User: A phenylalanine sits between a serine and a leucine in a loop of my target, a thermonuclease family protein from Helicobacter. How does an 80-residue minibinder fit around it?

Target: MLLLGYFFGDKVTFFDEKLTGSVYKIYDGDTITLHRDNKDYKIRFFGIDAPELKQEFGKESREHLLELCPIGSEATVSIKDKDKYGRIVGIIECKGYNLNKEQVAQGYAWAYTDYSFLYFPNQFNSKTKKLGLWQ

Starting binder: MKLKISVVSQKFKDKDGDEVEIFVIPTSNGRFWIVVVHGDDTYEKSFPDGERDKEEMKKKALKFLREVVPNLGDVEIDLE

Folding the sequences together gives this model.
């Protein structure tokens, strides 16, 4: 089940290290905003690096997220860290997809291996198949 | 001059017939990573500098593989 936490009205992730909300904005292929209880949470995708919007494949990377998880969809973030500005870094599940994994597996993001090789297998396959970024 | 070892990717079946894939990933700083994919699960572990020879890498990879896939049969890892 997606939601195991207990809600007290002031902190969503207090007891389960997860955040569930609706997708409010998709900035690019590795950054979104979730809306919950009149608050907006900016989420950076853990373990991947998508091209910037103005770079080659940047728009395609963003569009792939929109296809899997349209604006208004419910998404759940498994929180892995916060960056130095307090923004959430995590793994996003939406409509049955692990969005981080799908971005790399379909060639719309690089595996970001500075801290984790979690998505290296997905990049290995997308590179071998010459998908997206690897064509 | 150190021996270069390429990324190794191998596939196995566990005793239930489910696919298991292992990656042995040497990095430029002398470290290496073991990544295991078992169904929808992915497990990873890194090893520090100085554990870079082929026999030690194979031993560490097998140990980790057996830890995360307990129903794995007899397998061999080939770093060639």
């Amino acid at each position: 089940m997606l939601l195991l936490g207990y809600f007290f009205g002031d902190k969503v992730t207090f007891f389960d290290e997860k955040l569930t909300g609706s997708v409010y904005k998709i900035y690019d292929g590795d950054t979104i905003t979730l809306h919950r209880d009149n608050k907006d949470y900016k989420i950076r995708f853990f373990g991947i690096d998508a091209p910037e919007l103005k770079q080659e494949f940047g728009k395609e990377s963003r569009e792939h997220l929109l296809e899997l998880c349209p604006i208004g969809s419910e998404a759940t973030v498994s929180i892995k860290d916060k960056d130095k500005y307090g923004r959430i870094v995590g793994i996003i599940e939406c409509k049955g997809y692990n969005l981080n994994k799908e971005q790399v597996a379909q060639g719309y993001a690089w595996a970001y291996t500075d801290y984790s090789f979690l998505y290296f297998p997905n990049q290995f396959n997308s590179k071998t198949k010459k998908l997206g970024l690897w064509q | 001059m150190k021996l270069k070892i390429s990324v190794v990717s191998q596939k196995f079946k566990d005793k239930d017939g489910d696919e298991v894939e292992i990656f042995v990933i040497p990095t430029s700083n002398g470290r290496f990573w073991i990544v295991v994919v078992h169904g929808d699960d992915t497990y990873e572990k890194s090893f520090p500098d100085g554990e870079r020879d082929k026999e030690e890498m194979k031993k560490k990879a097998l140990k980790f593989l057996r830890e995360v896939v307990p129903n794995l049969g007899d397998v061999e890892i080939d770093l060639e």

Advisor: That residue is target F117. Its loop runs from T113 to L118, followed by helical F120, P121 and F124. The binder covers this mostly greasy patch with a sheet, including F23 and I25 on strand 2, W33, V35 and V37 on strand 3, and T42 and E44 on strand 4. Every structure and binding effect here is a prediction and may be mistaken.

User: Take the starting binder as the template, the best design so far. What does F23L+W33I+V37T do in the first round?

Advisor: Predicted affinity falls sharply, and the model cannot place the binder reliably. In the template, F23 lies against target F120, P121 and F124, W33 against S116 and F117, and V37 against P121. Shrinking two aromatics and adding a hydroxyl probably weakens this hydrophobic cover, though the three effects cannot be separated.

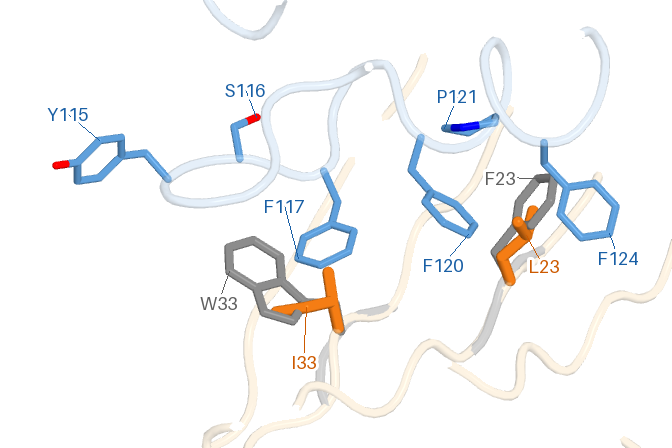
F23L and W33I overlaid on the earlier pose near target F117, F120 and F124, with old side chains gray, new ones orange and target residues blue. Only one of the repeated predictions is pictured each time, with dashes for its possible hydrogen bonds; some don't hold up in repeat predictions, and the text doesn't count them.

User: What about V7F, in a binder loop?

Advisor: Predicted affinity rises, making this the new template. Valine touches only target F120, while phenylalanine reaches F124 too. The pose shifts, and binder I5 picks up target T113, F117 and F120. The benefit plausibly comes from both the larger ring and that repositioning.

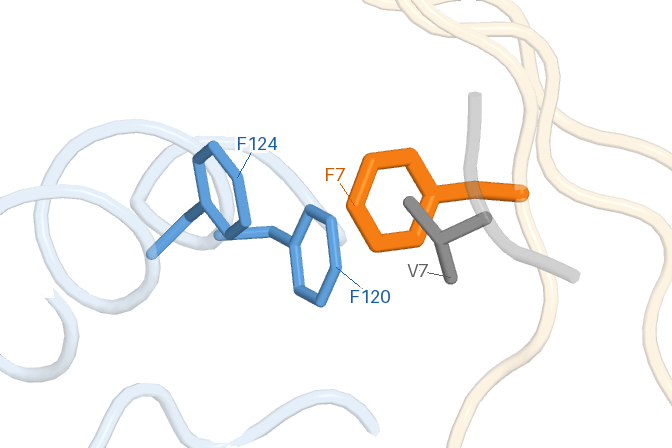
V7F beside target F120 and F124.

User: And F23R+I25R+E44D?

Advisor: Predicted affinity falls a long way, with no dependable complex. The arginines put charge where F23 and I25 meet the target's phenylalanines. Aspartate shortens E44, which hydrogen-bonds to target S116 and to the backbone of F117 and L118. Any of these could do harm.

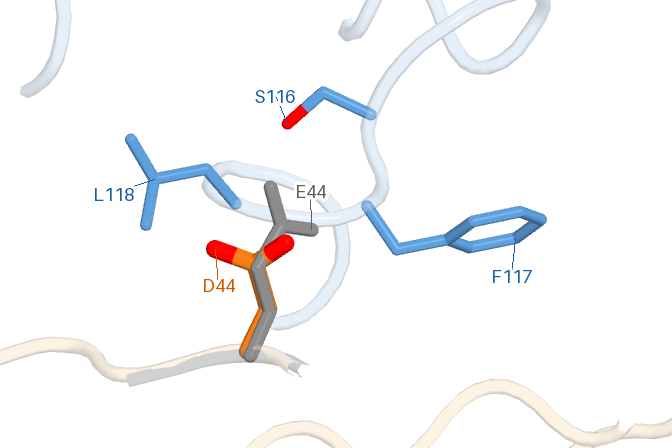
E44D overlaid on the earlier pose beside target S116, F117 and L118.

User: How does T27V+V37L+D41E fare?

Advisor: It lowers predicted affinity, so the template stays. Binder loop position 27 still touches target F117, position 37 still touches P121, and position 41, on strand 4, has no lasting contact either way. These unchanged partners do not explain the loss.

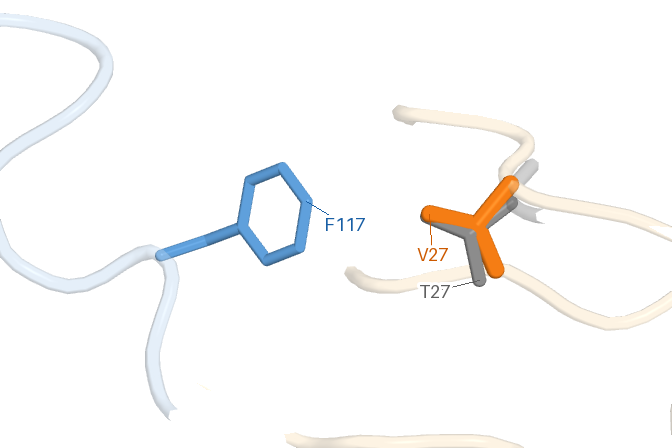
T27V beside target F117.

User: What happens with D40N, in a loop?

Advisor: Predicted affinity holds about level, and the template is unchanged. The pose moves, but position 40 retains its backbone hydrogen bond to target K101. A bond made through the backbone need not depend on the side chain's charge.

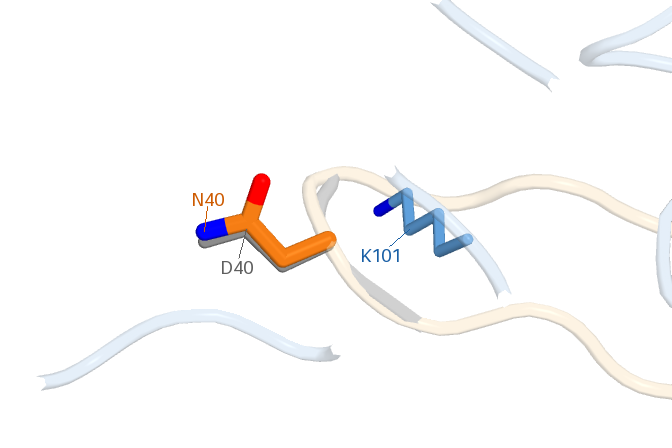
D40N near target K101, with the old binder overlaid on the new pose.

User: What does I25L+V35F+E44Q do?

Advisor: Predicted affinity falls steeply, and the binder's placement becomes uncertain. Leucine moves the branch of I25, which meets target F117 and F120. Phenylalanine may be too bulky where V35 meets F117 and P121. Glutamine keeps the length of E44 but loses the charge that suits backbone NH groups. No single cause is isolated.

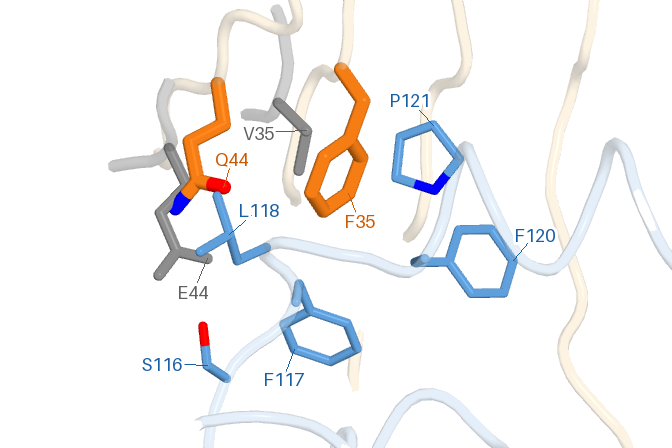
E44Q and V35F near target S116, F117, L118 and P121.

User: And F23W+D40S+E44P?

Advisor: There is a large fall in predicted affinity, with no trustworthy pose. Tryptophan enlarges the ring facing target F120, P121 and F124. Proline cannot reproduce the hydrogen bonds of E44 and tends to disrupt strands. D40S seems a less likely cause, since position 40 holds target K101 through its backbone.

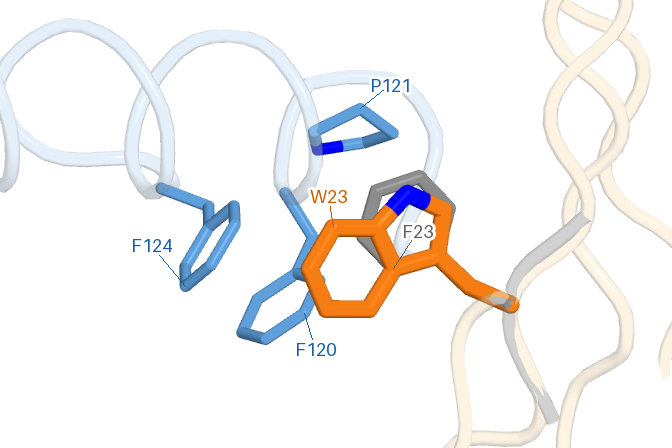
F23W overlaid on the earlier pose beside target F120, P121 and F124.

User: What comes of F7E+I25L+T27L?

Advisor: Predicted affinity falls, and the template stands. Glutamate at 7 still touches target F124 but gives up F120, and in the shifted pose binder I5 loses target T113. L25 and L27 keep their predecessors' partners. Trading a ring for a charge beside aromatics is a plausible cause, though the leucines may contribute.

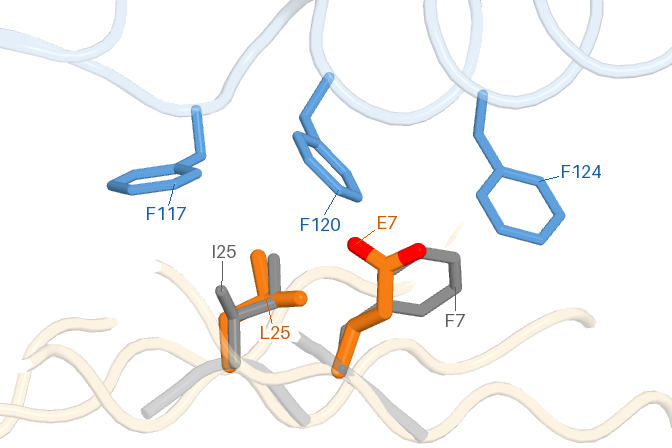
I25L and F7E near target F117, F120 and F124, with the old binder overlaid on the new pose.

User: How about F7W+I25F+T42I?

Advisor: This brings a steep fall in predicted affinity and leaves the complex unresolved. F7 and I25 both touch target F120, so enlarging them together may crowd it. T42I also replaces a small polar neighbor of target L118 with a larger hydrocarbon.

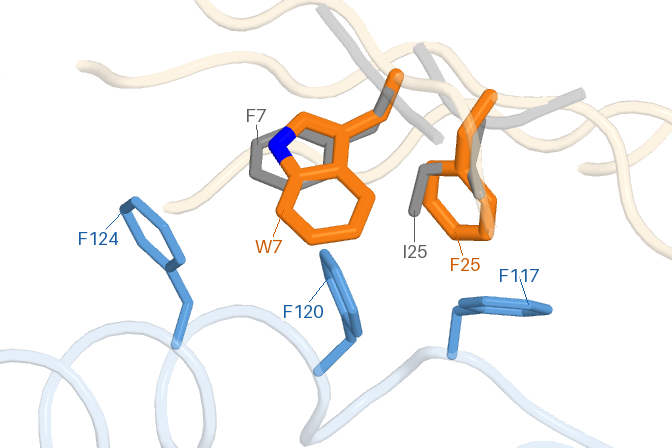
F7W and I25F overlaid on the earlier pose near target F117, F120 and F124.

User: And T42I alone?

Advisor: Predicted affinity falls, though less than with all three. Isoleucine touches target L118 as threonine does, and binder D40 even gains a salt bridge with target K101, so the contacts leave the loss unexplained. The comparison does suggest that F7W, I25F or both add damage in the previous round. Threonine stays.

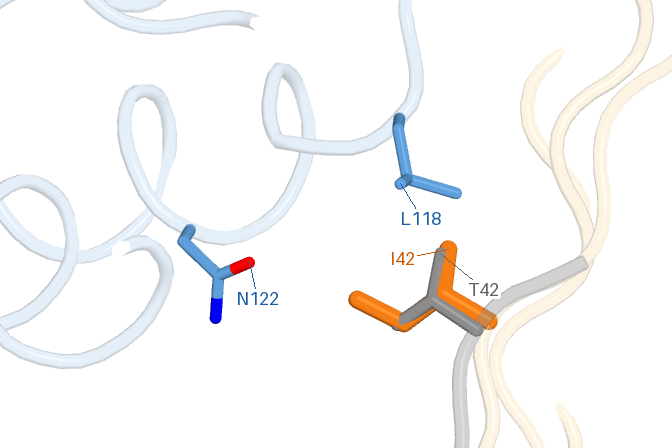
T42I near target L118 and N122.

User: What does E44Y do?

Advisor: Predicted affinity falls heavily, and the model finds no convincing way to dock the binder. Here one substitution is responsible. The glutamate lies along target S116 and L118 and hydrogen-bonds to S116 and the backbone of F117 and L118. A bulky, neutral tyrosine presumably cannot gather those bonds as a compact carboxylate does.

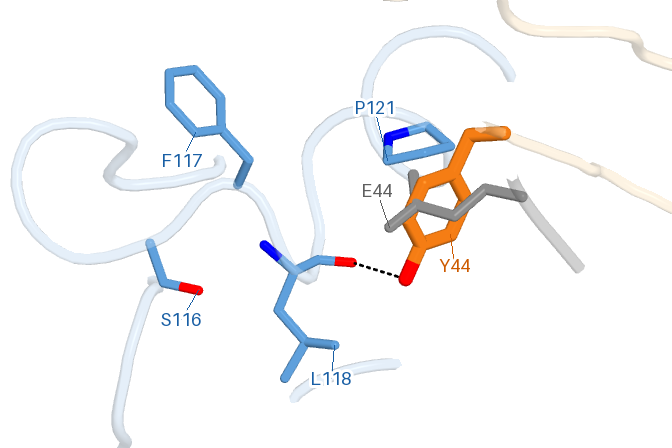
E44Y beside target S116, F117, L118 and P121.

User: What about D53S+F64Y+R66K?

Advisor: Predicted affinity is essentially unchanged, as is the template. Position 53 is in a binder loop, and 64 and 66 are in its helix. None has a stable target contact before or after, which fits the flat result.

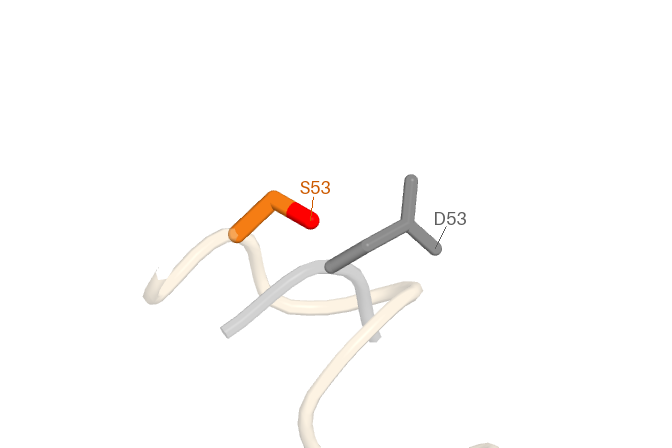
D53S, with no target residue close enough to show.

User: And I5A+F23Y+I25T?

Advisor: A sharp fall in predicted affinity follows, with no reliable binding position. Alanine removes most of the side chain that reaches target T113, F117 and F120. The other two substitutions add hydroxyls facing the target's phenylalanines. Together they probably leave the patch less well covered by nonpolar surface.

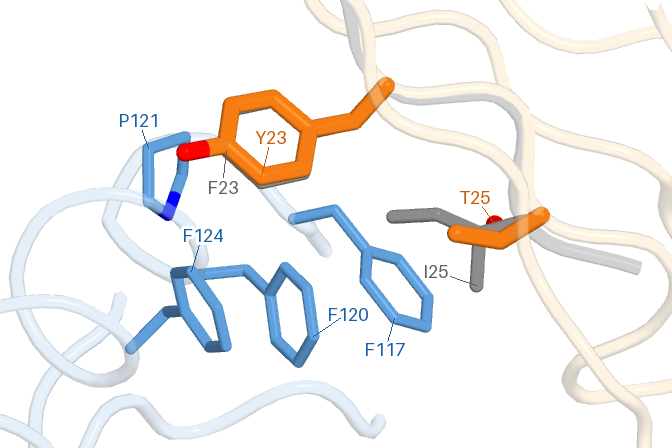
F23Y and I25T overlaid on the earlier pose near target F117, F120, P121 and F124.

User: How does D40E+E51D+I77V compare?

Advisor: Predicted affinity stays about the same, so these are not carried forward. E40 keeps the backbone hydrogen bond to target K101 and adds a salt bridge, while loop positions 51 and 77 remain off the interface. Like D40N, this suggests that charge at 40 matters little.

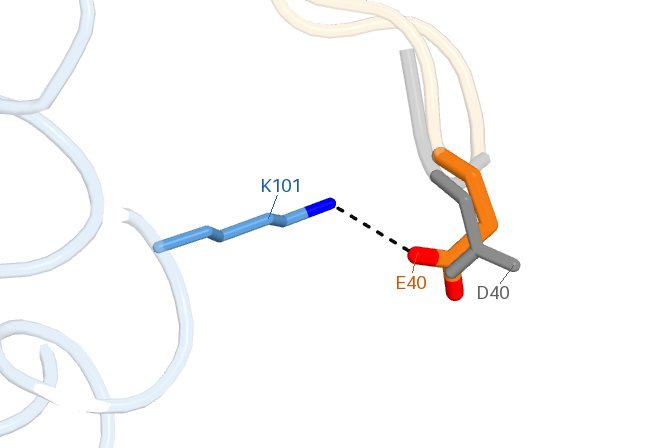
D40E beside target K101.

User: What happens with L3Q+S9L+K63E?

Advisor: Predicted affinity rises, and all three join the template. On strand 1, serine 9 has no lasting target contact, but leucine reaches target F124, extending the nonpolar cover. Loop position 3 and helix position 63 make no regular contact in either form. S9L is the likeliest contributor, although it is not tested alone.

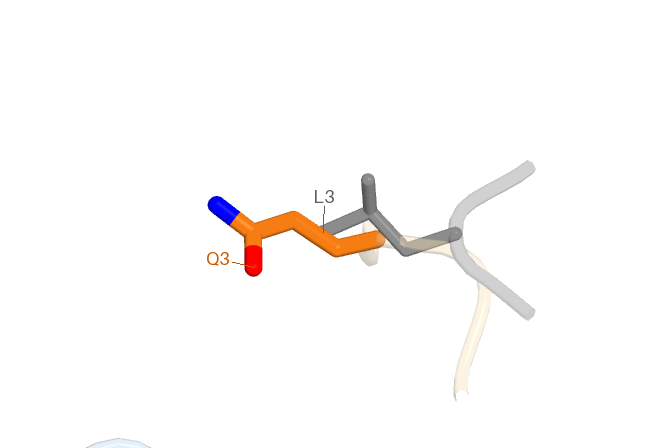
L3Q, with no target residue near enough to draw.

User: And V8S, on strand 1?

Advisor: It leaves predicted affinity about where it is, and the template keeps valine. Neither side chain engages the target steadily, even though binder F7 and L9 both do. Neighbors along a strand usually point in opposite directions, which may account for this.

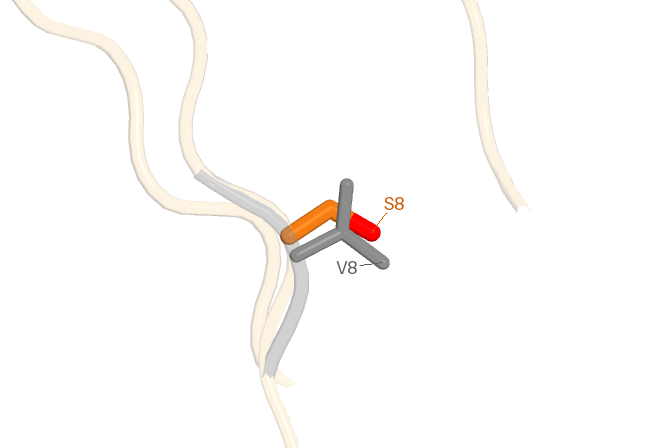
V8S, with no target residue within drawing range.

User: What does L9F+E44D+S46T do?

Advisor: Predicted affinity falls markedly. F9 still meets target F124, and position 46 on strand 4 stays out of contact. D44, however, loses the hydrogen bonds and only grazes target S116, F117 and L118. Aspartate has the same charge but is one carbon shorter, so lost reach is the likely explanation, though the other substitutions may play a part.

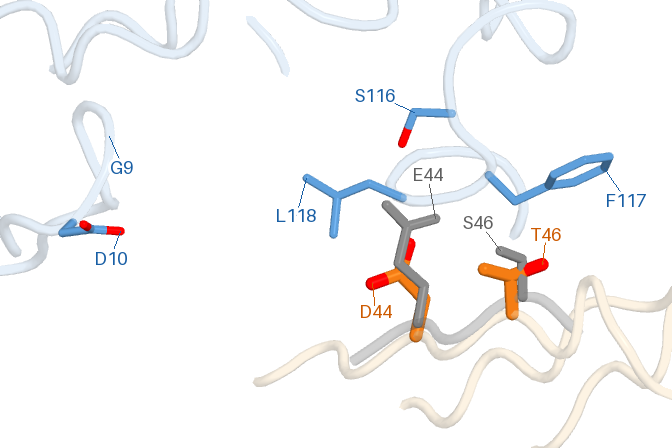
E44D and S46T near target G9, D10, S116, F117 and L118.

User: How about N29R+E51D+R52L, all in loops?

Advisor: Predicted affinity rises, and this becomes the template. N29 has no consistent partner, whereas arginine rests against target D114 and forms a salt bridge with it. Binder S28 gains target F117, while binder T27 loses F117 and I25 loses F120. Positions 51 and 52 stay off the interface. The new charge pair probably helps, but it is not isolated from these other changes.

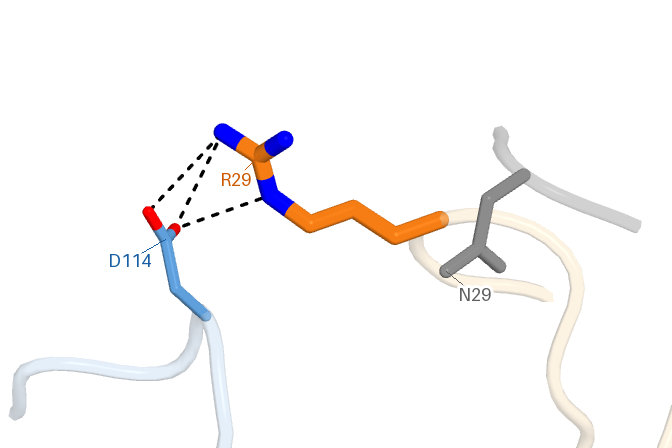
N29R beside target D114.

User: And F23Y+V35A+E44S?

Advisor: Predicted affinity falls far below the template's, and no credible pose emerges. Tyrosine adds a hydroxyl near target F120, P121 and F124, and alanine may leave a gap over F117 and P121. Serine is probably too short to replace the hydrogen bonds of E44. Their separate shares are unknown.

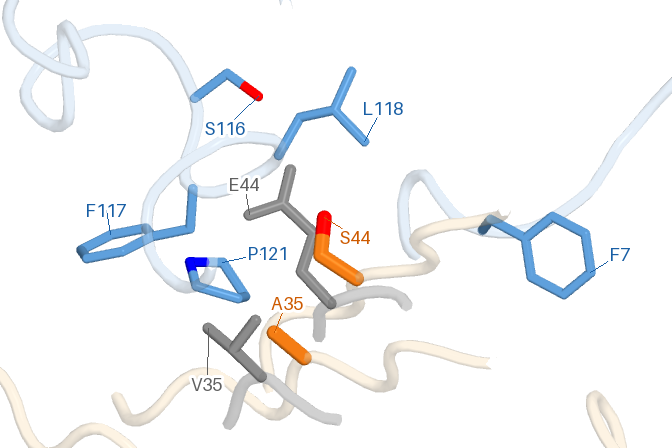
E44S and V35A near the target's F7, S116, F117, L118 and P121.

User: Which design comes out best, and what does this target want?

Advisor: The best carries V7F, L3Q+S9L+K63E and N29R+E51D+R52L. Its predicted affinity is far above the starting binder's, and its interface is modelled with confidence.

Final binder: MKQKISFVLQKFKDKDGDEVEIFVIPTSRGRFWIVVVHGDDTYEKSFPDGDLDKEEMKKKALEFLREVVPNLGDVEIDLE

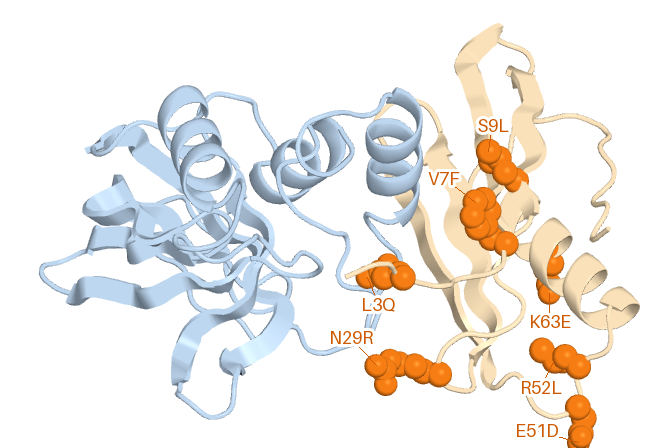
The whole final complex, with the target pale blue, the binder pale orange and side chains that differ from the start as orange spheres.

The predictions favor keeping glutamate at binder position 44, hydrogen-bonded to target S116 and the backbone of F117 and L118. Every variant that replaces it loses much predicted affinity, although only tyrosine is tested alone.

They also favor continuous nonpolar cover. Binder I5, I25, W33 and V35 surround target F117, while F23, V35 and V37 meet P121. Binder F7 and F23 span target F120 and F124, with L9 extending over F124. Phenylalanine at 7 is the one improvement traced to a single substitution. At the edges, the predictions favor threonine over isoleucine at 42, beside target L118, and less certainly arginine at 29, opposite target D114. Position 40 holds target K101 by its backbone and accepts aspartate, asparagine or glutamate.

The changes to avoid are losing the charge or reach of E44 and, judging from combined substitutions, adding polar groups, gaps or extra bulk among the central hydrophobic residues. The modelled interface favors leaving that core as it is and extending contact around its rim.